The nanobody covers a pocket lined with aromatic and aliphatic side chains on a peptidyl-prolyl cis-trans isomerase from Saprospirales, along with a proline-rich loop and a short helix at the pocket's rim. All structures and binding outcomes here come from computational prediction, and none has been measured.

Target: MYYDVVLTDIETEEERQSRLDVVRQRESEIAGKVGVTVQQYSAGQLAGEIKTTASGLKYIIHEEGSGDTPKPGNNVSVHYYGVLTDGTMFDTSFKNGEPISFPIGMGRVIPGWDEGIALLKPGGKATLFIPSQLGYGEQGSPPVIPPNAELIFYVEREK

Starting nanobody: QVQLQESGGGLVQPGGSLRLSCAASGSILASTDVGWYRQAPGKQRELVAAIAFTGALYYADSVKGRFTISRDNAKNTVYLQMNSLKPEDTAVYYCTANELLLGRIYWGQGTQVTVSS

Computed backbone of the complex, before any changes:
């Protein structure tokens, strides 16, 4: 029953540690890029690159990807790194080493994500600047997201 | 299905201590922001303490210095140590797990804490 798994898929401690090292390295690289973006955003240096939607969502597309943008209900898979405007990280998909998956446009994520991720084709990469009304609002989300917080997400759509 | 179960409530005299425990089915507590809310009769629920998966801590002003939240991931359990209890701390206490981006907040059934002479 579990026979093939035991014989073929046993991960050694060395292999497990190597896999964890890769995940840590990827997160570290993204954190560095996001830190630069936060500094540039705070200094007003991104104004010429930022697009703003009717809802107030702001974004920069870094890579468009290929294929189609998703339709409501399509399952999407996203890696992300989320920070406050002071650079404090509050959530990342790298905590689990895998992207998150969810049906887009169905309210399974904050509104800024349902709108922002819908702009991306598979392989697309973007930074989303999410005003509080498209995030966690006046209440925030203790302990890490204060009231009325603007959120900055670096995102990569995998599928 | 995630289920949270609180324990450790009861009747205690003013100035006493209680330790609440929150246990979860599965390993949800390691990857979520975990909180303790309380609700006194006729009042709205309030968040009194929280610990993020990052380790960040929150305490309401009314409990700072008296309450301590902690997490034991090996036991998949979160604790609320409540010291120097006051009659104003009387409430039903609820454990929560907040998935943040995915928008789900899981709630326990609650445990009664009564601080009375």
């Amino acid at each position: 029953m579990y026979y093939d798994v035991v014989l073929t898929d046993i991960e050694t401690e060395e292999e497990r540690q190597s896999r964890l090292d890769v995940v840590r390295q990827r997160e570290s690289e993204i954190a560095g890029k996001v830190g630069v973006t936060v500094q540039q955003y705070s200094a007003g240096q991104l104004a010429g690159e930022i697009k703003t939607t009717a809802s107030g969502l702001k974004y920069i597309i870094h890579e468009e990807g290929s294929g189609d943008t998703p339709k409501p209900g399509n399952n999407v898979s996203v890696h992300y790194y989320g920070v406050l405007t002071d650079g404090t990280m509050f959530d990342t998909s790298f905590k689990n080493g895998e992207p998150i998956s969810f049906p887009i446009g169905m309210g399974r994520v904050i509104p800024g994500w349902d709108e922002g991720i819908a702009l991306l084709k598979p392989g697309g990469k973007a930074t989303l600047f999410i005003p509080s009304q498209l995030g966690y609002g006046e209440q925030g989300s203790p302990p890490v997201i204060p009231p009325n917080a603007e959120l900055i997400f670096y995102v990569e759509r995998e599928k | 299905q995630v289920q949270l179960q609180e324990s450790g409530g009861g009747l205690v005299q003013p100035g006493g201590s209680l330790r609440l425990s929150c246990a979860a089915s599965g390993s949800i507590l390691a990857s979520t922001d975990v909180g303790w809310y309380r609700q006194a009769p006729g009042k709205q629920r309030e968040l009194v303490a929280a610990i993020a998966f990052t380790g960040a801590l929150y305490y309401a002003d009314s409990v700072k210095g008296r309450f301590t939240i902690s997490r034991d991931n090996a036991k998949n359990t979160v604790y609320l140590q409540m010291n120097s209890l006051k009659p104003e701390d009387t409430a039903v206490y609820y454990c929560t797990a907040n998935e943040l981006l995915l928008g789900r907040i899981y709630w326990g059934q609650g445990t009664q804490v009564t601080v009375s002479s």

Residues are numbered sequentially along each chain, with no antibody numbering scheme. Every mutation is in the nanobody, and each mutant is compared with the parent sequence, meaning the best design so far. At the start, CDR3 reaches into the pocket, while CDR1, CDR2 and framework Leu47 meet the rim.

The first mutant is Ala50Arg+Arg104Tyr. Ala50 in CDR2 rests on target Pro143, and Arg104 in CDR3 lies near the like charge of target Arg108. Predicted binding is weaker. Arg50 hydrogen-bonds to the backbone of target Pro142, but nanobody Asp33, Leu47 and Ala52 lose their proline contacts, and Tyr104 finds no steady partner. The long arginine may disturb the fit around the prolines.

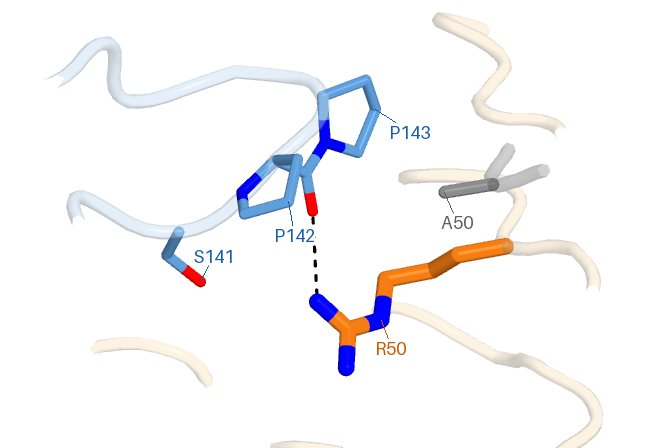
Ala50Arg beside target Ser141, Pro142 and Pro143, with the old side chain gray, the new one orange and target residues blue. Here and below, any dashes link polar atoms that lie close in one sampled model; the text counts only contacts that most of the models share.

Leu102Phe enlarges a CDR3 residue that only grazes target Ile100, Arg108 and Val109. Predicted binding is about the same, and the parent sequence stays. The ring settles against target Ile100 and Val109, but losses elsewhere, including the hydrogen bond from nanobody Ser31 to target Lys95, may cancel the gain.

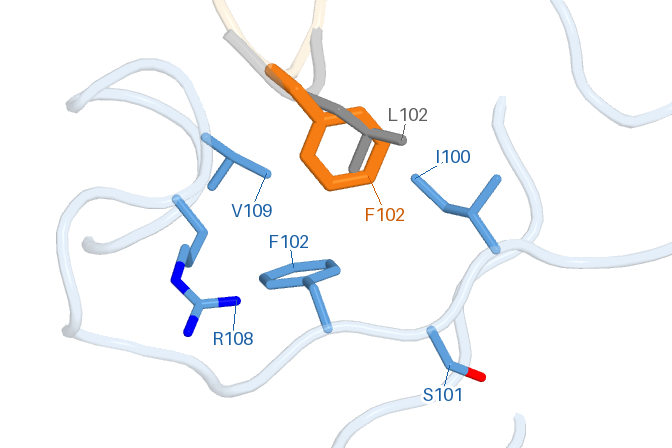
Leu102Phe with target Ile100, Phe102, Arg108 and Val109.

In Leu57Thr+Leu101Ile, the old Leu57 of CDR2 hardly reaches target Pro143. Leu101 sits in the pocket against target Tyr80, Ile100, Ile110, Trp113 and Phe153, with a backbone hydrogen bond to Tyr136. This mutant is predicted to bind more tightly and becomes the parent sequence. Ile101 trades target Ile110 for Val109 and loses the hydrogen bond, while nanobody Leu102 gains contact with target Ile100. Thr57 remains peripheral, so a better pocket fit is the likelier explanation.

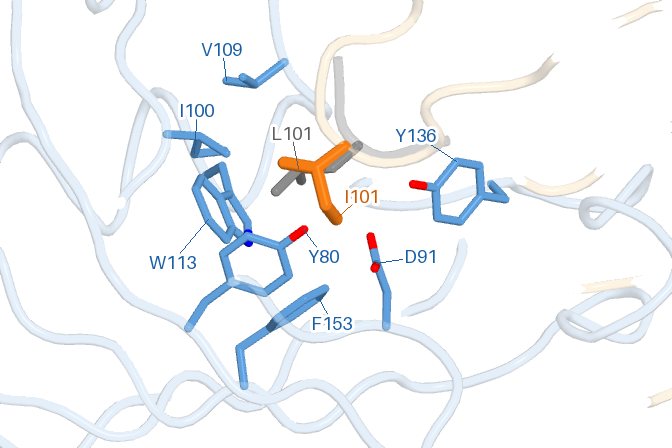
Leu101Ile among target Tyr80, Ile100, Val109, Trp113 and Phe153.

Ile51Val+Ile101Arg changes a CDR2 residue that just brushes target Pro143, together with the isoleucine in the pocket. The predicted effect is strongly negative, and no reliable binding arrangement emerges. Burying a charge among hydrophobic side chains is the probable cause, although Val51 is not tested separately.

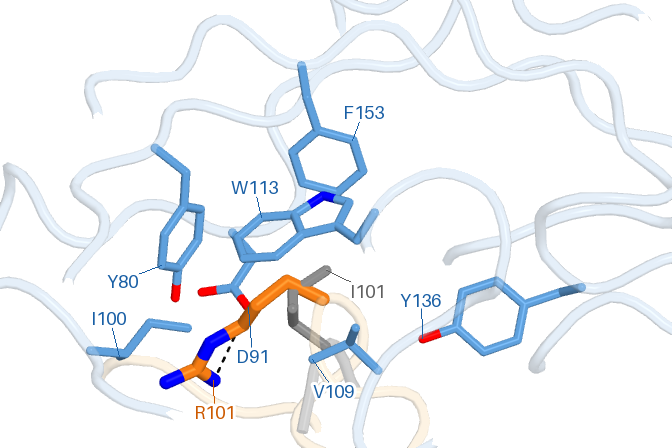
Ile101Arg with target Tyr80, Ile100, Trp113 and Phe153.

Tyr58Ile replaces a CDR2 ring that lies against target Pro142 and Pro143. Predicted binding is much weaker. Ile58 reaches only Pro143, and nanobody Ala52 loses its hold on that proline. Aromatic faces stack well on proline rings, and a branched side chain probably cannot cover the same surface.

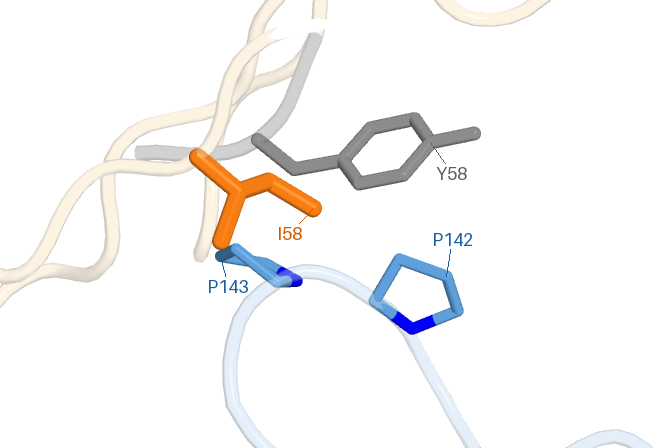
Tyr58Ile beside target Pro142 and Pro143.

Next is Asp33Tyr+Leu100Tyr. Asp33 in CDR1 touches target Pro143, while Leu100 in CDR3 contacts target Phe90, Asp91 and Tyr136, and its backbone hydrogen-bonds to Tyr136. The pair is predicted to be very damaging. Tyr33 bonds to the backbone of target Phe90, and Tyr100 to those of Ser141 and Pro142, yet nanobody Leu47, Ala52 and Tyr58 each give up a proline contact. The added bulk may push the loop out of its fit with CDR2.

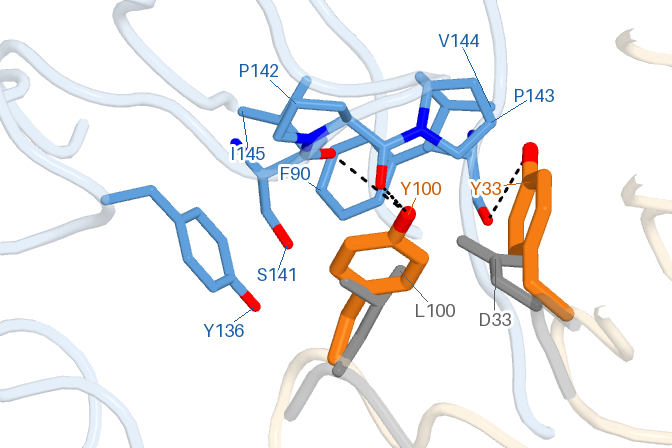
Leu100Tyr and Asp33Tyr with target Phe90, Tyr136 and the loop from Ser141 to Ile145.

Thr54Val swaps a hydroxyl for a methyl where CDR2 meets target Met89. The mutant is predicted to bind more weakly. Val54 adds contact with target Phe90, but nanobody Phe53 loses Met89 and Tyr58 loses Pro142, suggesting a small, unfavorable shift of CDR2.

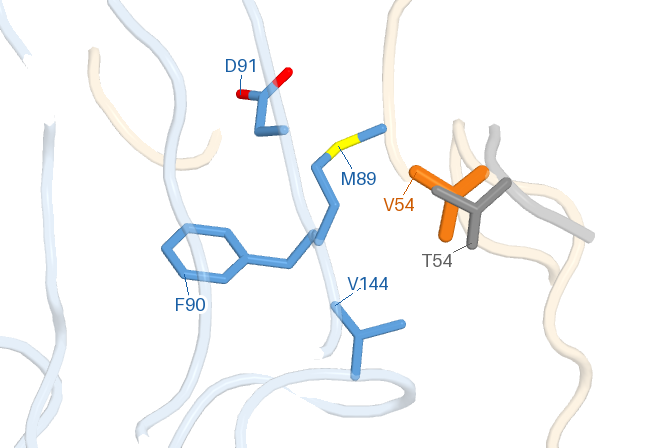
Thr54Val near target Met89 and Phe90.

Asn98Glu+Gly103Ile alters CDR3, where Asn98 hydrogen-bonds to target Ser141 and Gly103 scarcely meets target Arg108. The predicted effect is negative. Glu98 keeps the hydrogen bond and Ile103 reaches target Val109 and Ile110, so the contacts do not explain the result. The new charge or the lost flexibility of glycine could be responsible.

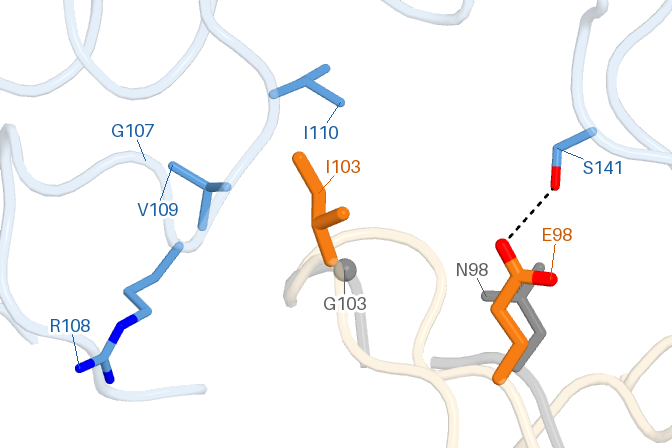
Gly103Ile and Asn98Glu with target Arg108, Val109, Ile110 and Ser141.

Ile101Tyr puts an aromatic ring where isoleucine contacts target Tyr80, Ile100, Val109, Trp113 and Phe153. Predicted binding is far weaker, with no dependable placement of the nanobody. Tyrosine is probably too large or too polar for this space.

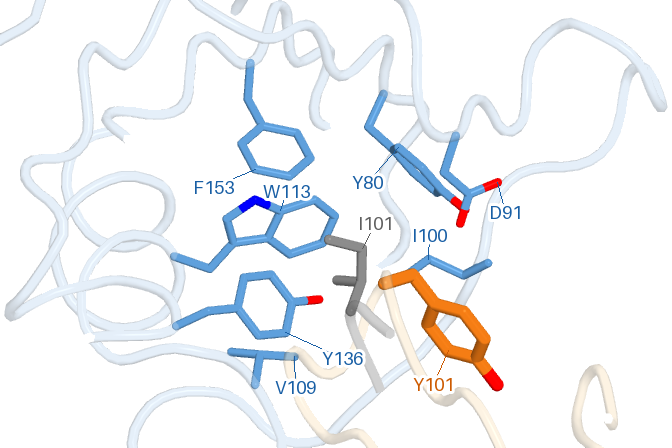
Ile101Tyr among target Tyr80, Val109, Trp113 and Phe153.

Asn98Leu places a nonpolar side chain at the position that hydrogen-bonds to target Ser141. It is predicted to be advantageous and joins the parent sequence. Leu98 only skims Ser141. Nanobody Leu100 gains target Ile145, while nanobody Ile101 and Leu102 let go of target Val109 and Ile100, respectively. The hydrogen bond appears dispensable, and leucine may help CDR3 settle, though the contacts give no clear reason.

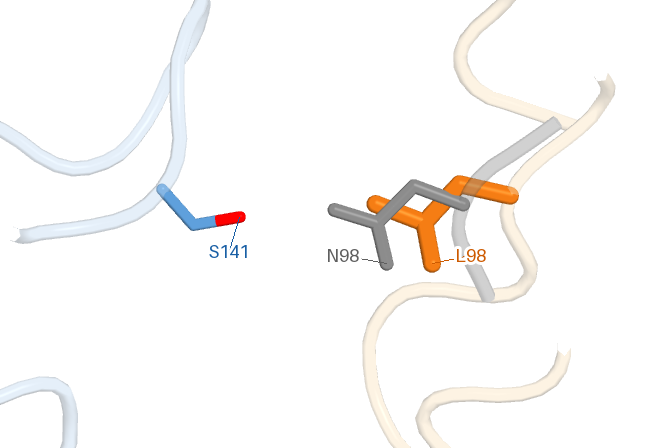
Asn98Leu beside target Ser141.

Ser31Asn+Asp33Asn changes CDR1. Ser31 lies against target Lys95 and bonds to it through the backbone, and Asp33 touches target Pro143. Predicted binding is stronger, so both mutations enter the parent sequence. Asn31 hydrogen-bonds to target Lys95 and Asn96, and Asn33 keeps the proline contact without carrying a charge. Either change could account for the gain.

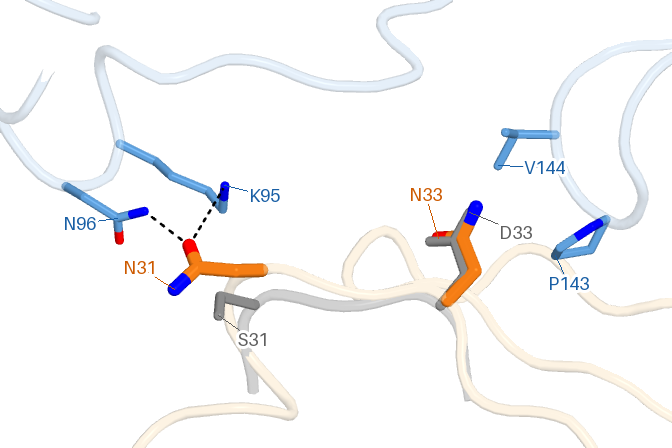
Ser31Asn and Asp33Asn with target Lys95, Asn96 and Pro143.

In Phe53Leu+Leu102Gln, the old Phe53 of CDR2 spans target Met89, Asp91 and Lys95, and Leu102 by now leans on target Phe102. The mutant is predicted to bind much more weakly and has no well-defined position on the target. Losing the broad ring, making position 102 polar, or both may be to blame.

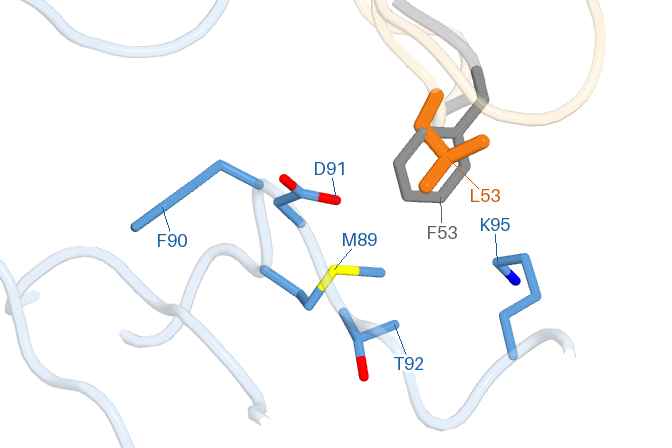
Phe53Leu with target Met89, Asp91 and Lys95.

Phe53Ala+Leu100Val shortens that same phenylalanine and the leucine that contacts target Phe90, Tyr136 and Ile145. The predicted effect is again strongly negative, with no trustworthy complex. Both smaller side chains probably leave gaps. The result is consistent with a need for Phe53, but neither mutant isolates that position.

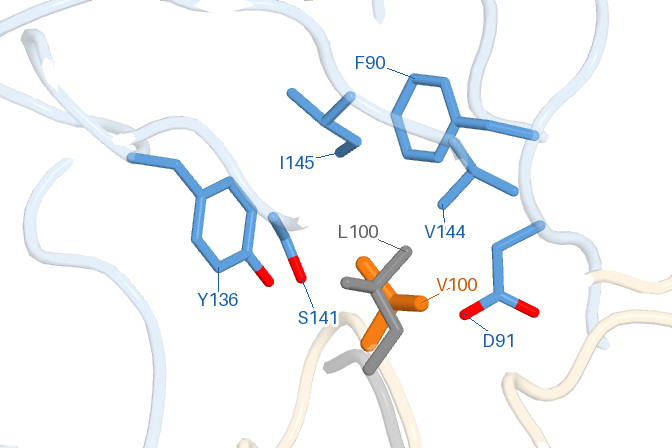
Leu100Val with target Phe90, Tyr136 and Ile145.

Ile101Leu restores the starting residue where isoleucine now touches target Tyr80, Ile100, Trp113 and Phe153. Predicted binding is weaker. Leucine keeps all these partners and adds target Ile110, so the preference seems to lie in shape, perhaps because the beta-branched isoleucine steadies the loop. This supports a role for Ile101 in the earlier gain from Leu57Thr+Leu101Ile.

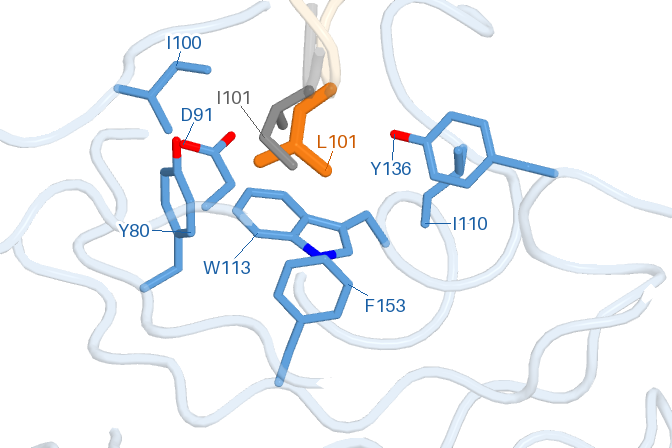
Ile101Leu among target Tyr80, Ile100, Ile110, Trp113 and Phe153.

Leu102Arg+Arg104Lys changes the leucine resting on target Phe102 and an arginine that now has no lasting target contact. The combination is predicted to be damaging. Arg102 bonds to the backbone of target Ser101 but gives up Phe102, Lys104 stays unengaged, and nanobody Asn31 loses its bond to target Lys95. The new polar contact may not repay the lost hydrophobic one.

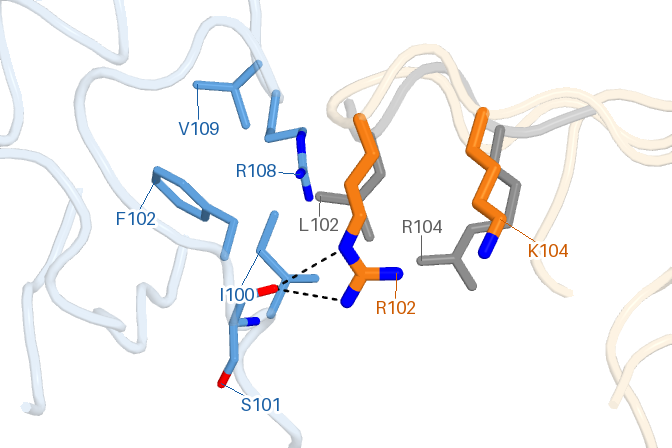
Leu102Arg and Arg104Lys with target Ser101, Phe102 and Arg108.

Ala50Asp+Thr54Asn alters the CDR2 residues that touch target Pro143 and Met89, respectively. Predicted binding is far weaker, and the nanobody cannot be placed with confidence. A carboxylate pressed against proline would lose water without gaining a partner, though Asn54 may also contribute.

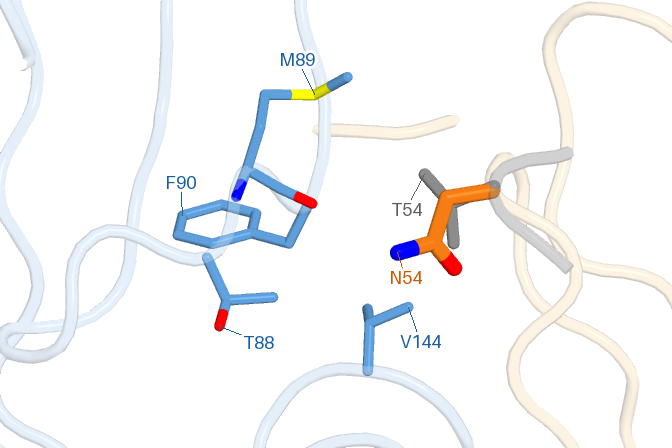
Thr54Asn, laid onto the pose of the parent sequence, with target Thr88, Met89, Phe90 and Val144.

The best design overall carries Ser31Asn+Asp33Asn+Leu57Thr+Asn98Leu+Leu101Ile. It is predicted to bind much more tightly than the starting nanobody, and its interface is modelled with confidence.

Final nanobody: QVQLQESGGGLVQPGGSLRLSCAASGSILANTNVGWYRQAPGKQRELVAAIAFTGATYYADSVKGRFTISRDNAKNTVYLQMNSLKPEDTAVYYCTALELILGRIYWGQGTQVTVSS

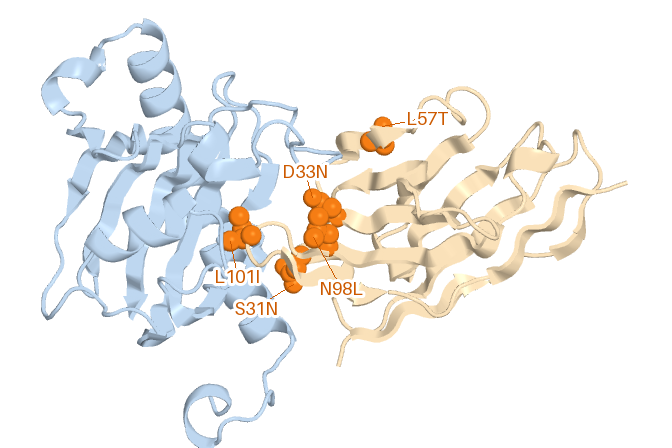
The whole final complex, with the target pale blue, the nanobody pale orange and side chains that differ from the start as orange spheres.

The predictions favor a medium-sized aliphatic side chain in the target pocket formed by Tyr80, Ile100, Trp113 and Phe153. At nanobody position 101, isoleucine does better than leucine and far better than tyrosine. Around it, the favored CDR3 has Leu100 against target Phe90, Tyr136 and Ile145, a hydrophobic residue at 102, and leucine in place of asparagine at 98.

At the rim, the predictions favor keeping the aromatic Tyr58 on target Pro142 and Pro143, with Leu47 and the small Ala50 and Ala52 alongside. They also favor Phe53 and Thr54 at target Met89, and neutral amides in CDR1, with Asn31 reaching target Lys95 and Asn96. The evidence at positions 31, 33, 50, 53 and 100 comes only from paired mutations. The changes to avoid appear to be charges in the pocket or against the prolines, the loss of aromatic rings in CDR2, and extra bulk that gains hydrogen bonds at the cost of the fit around the proline loop.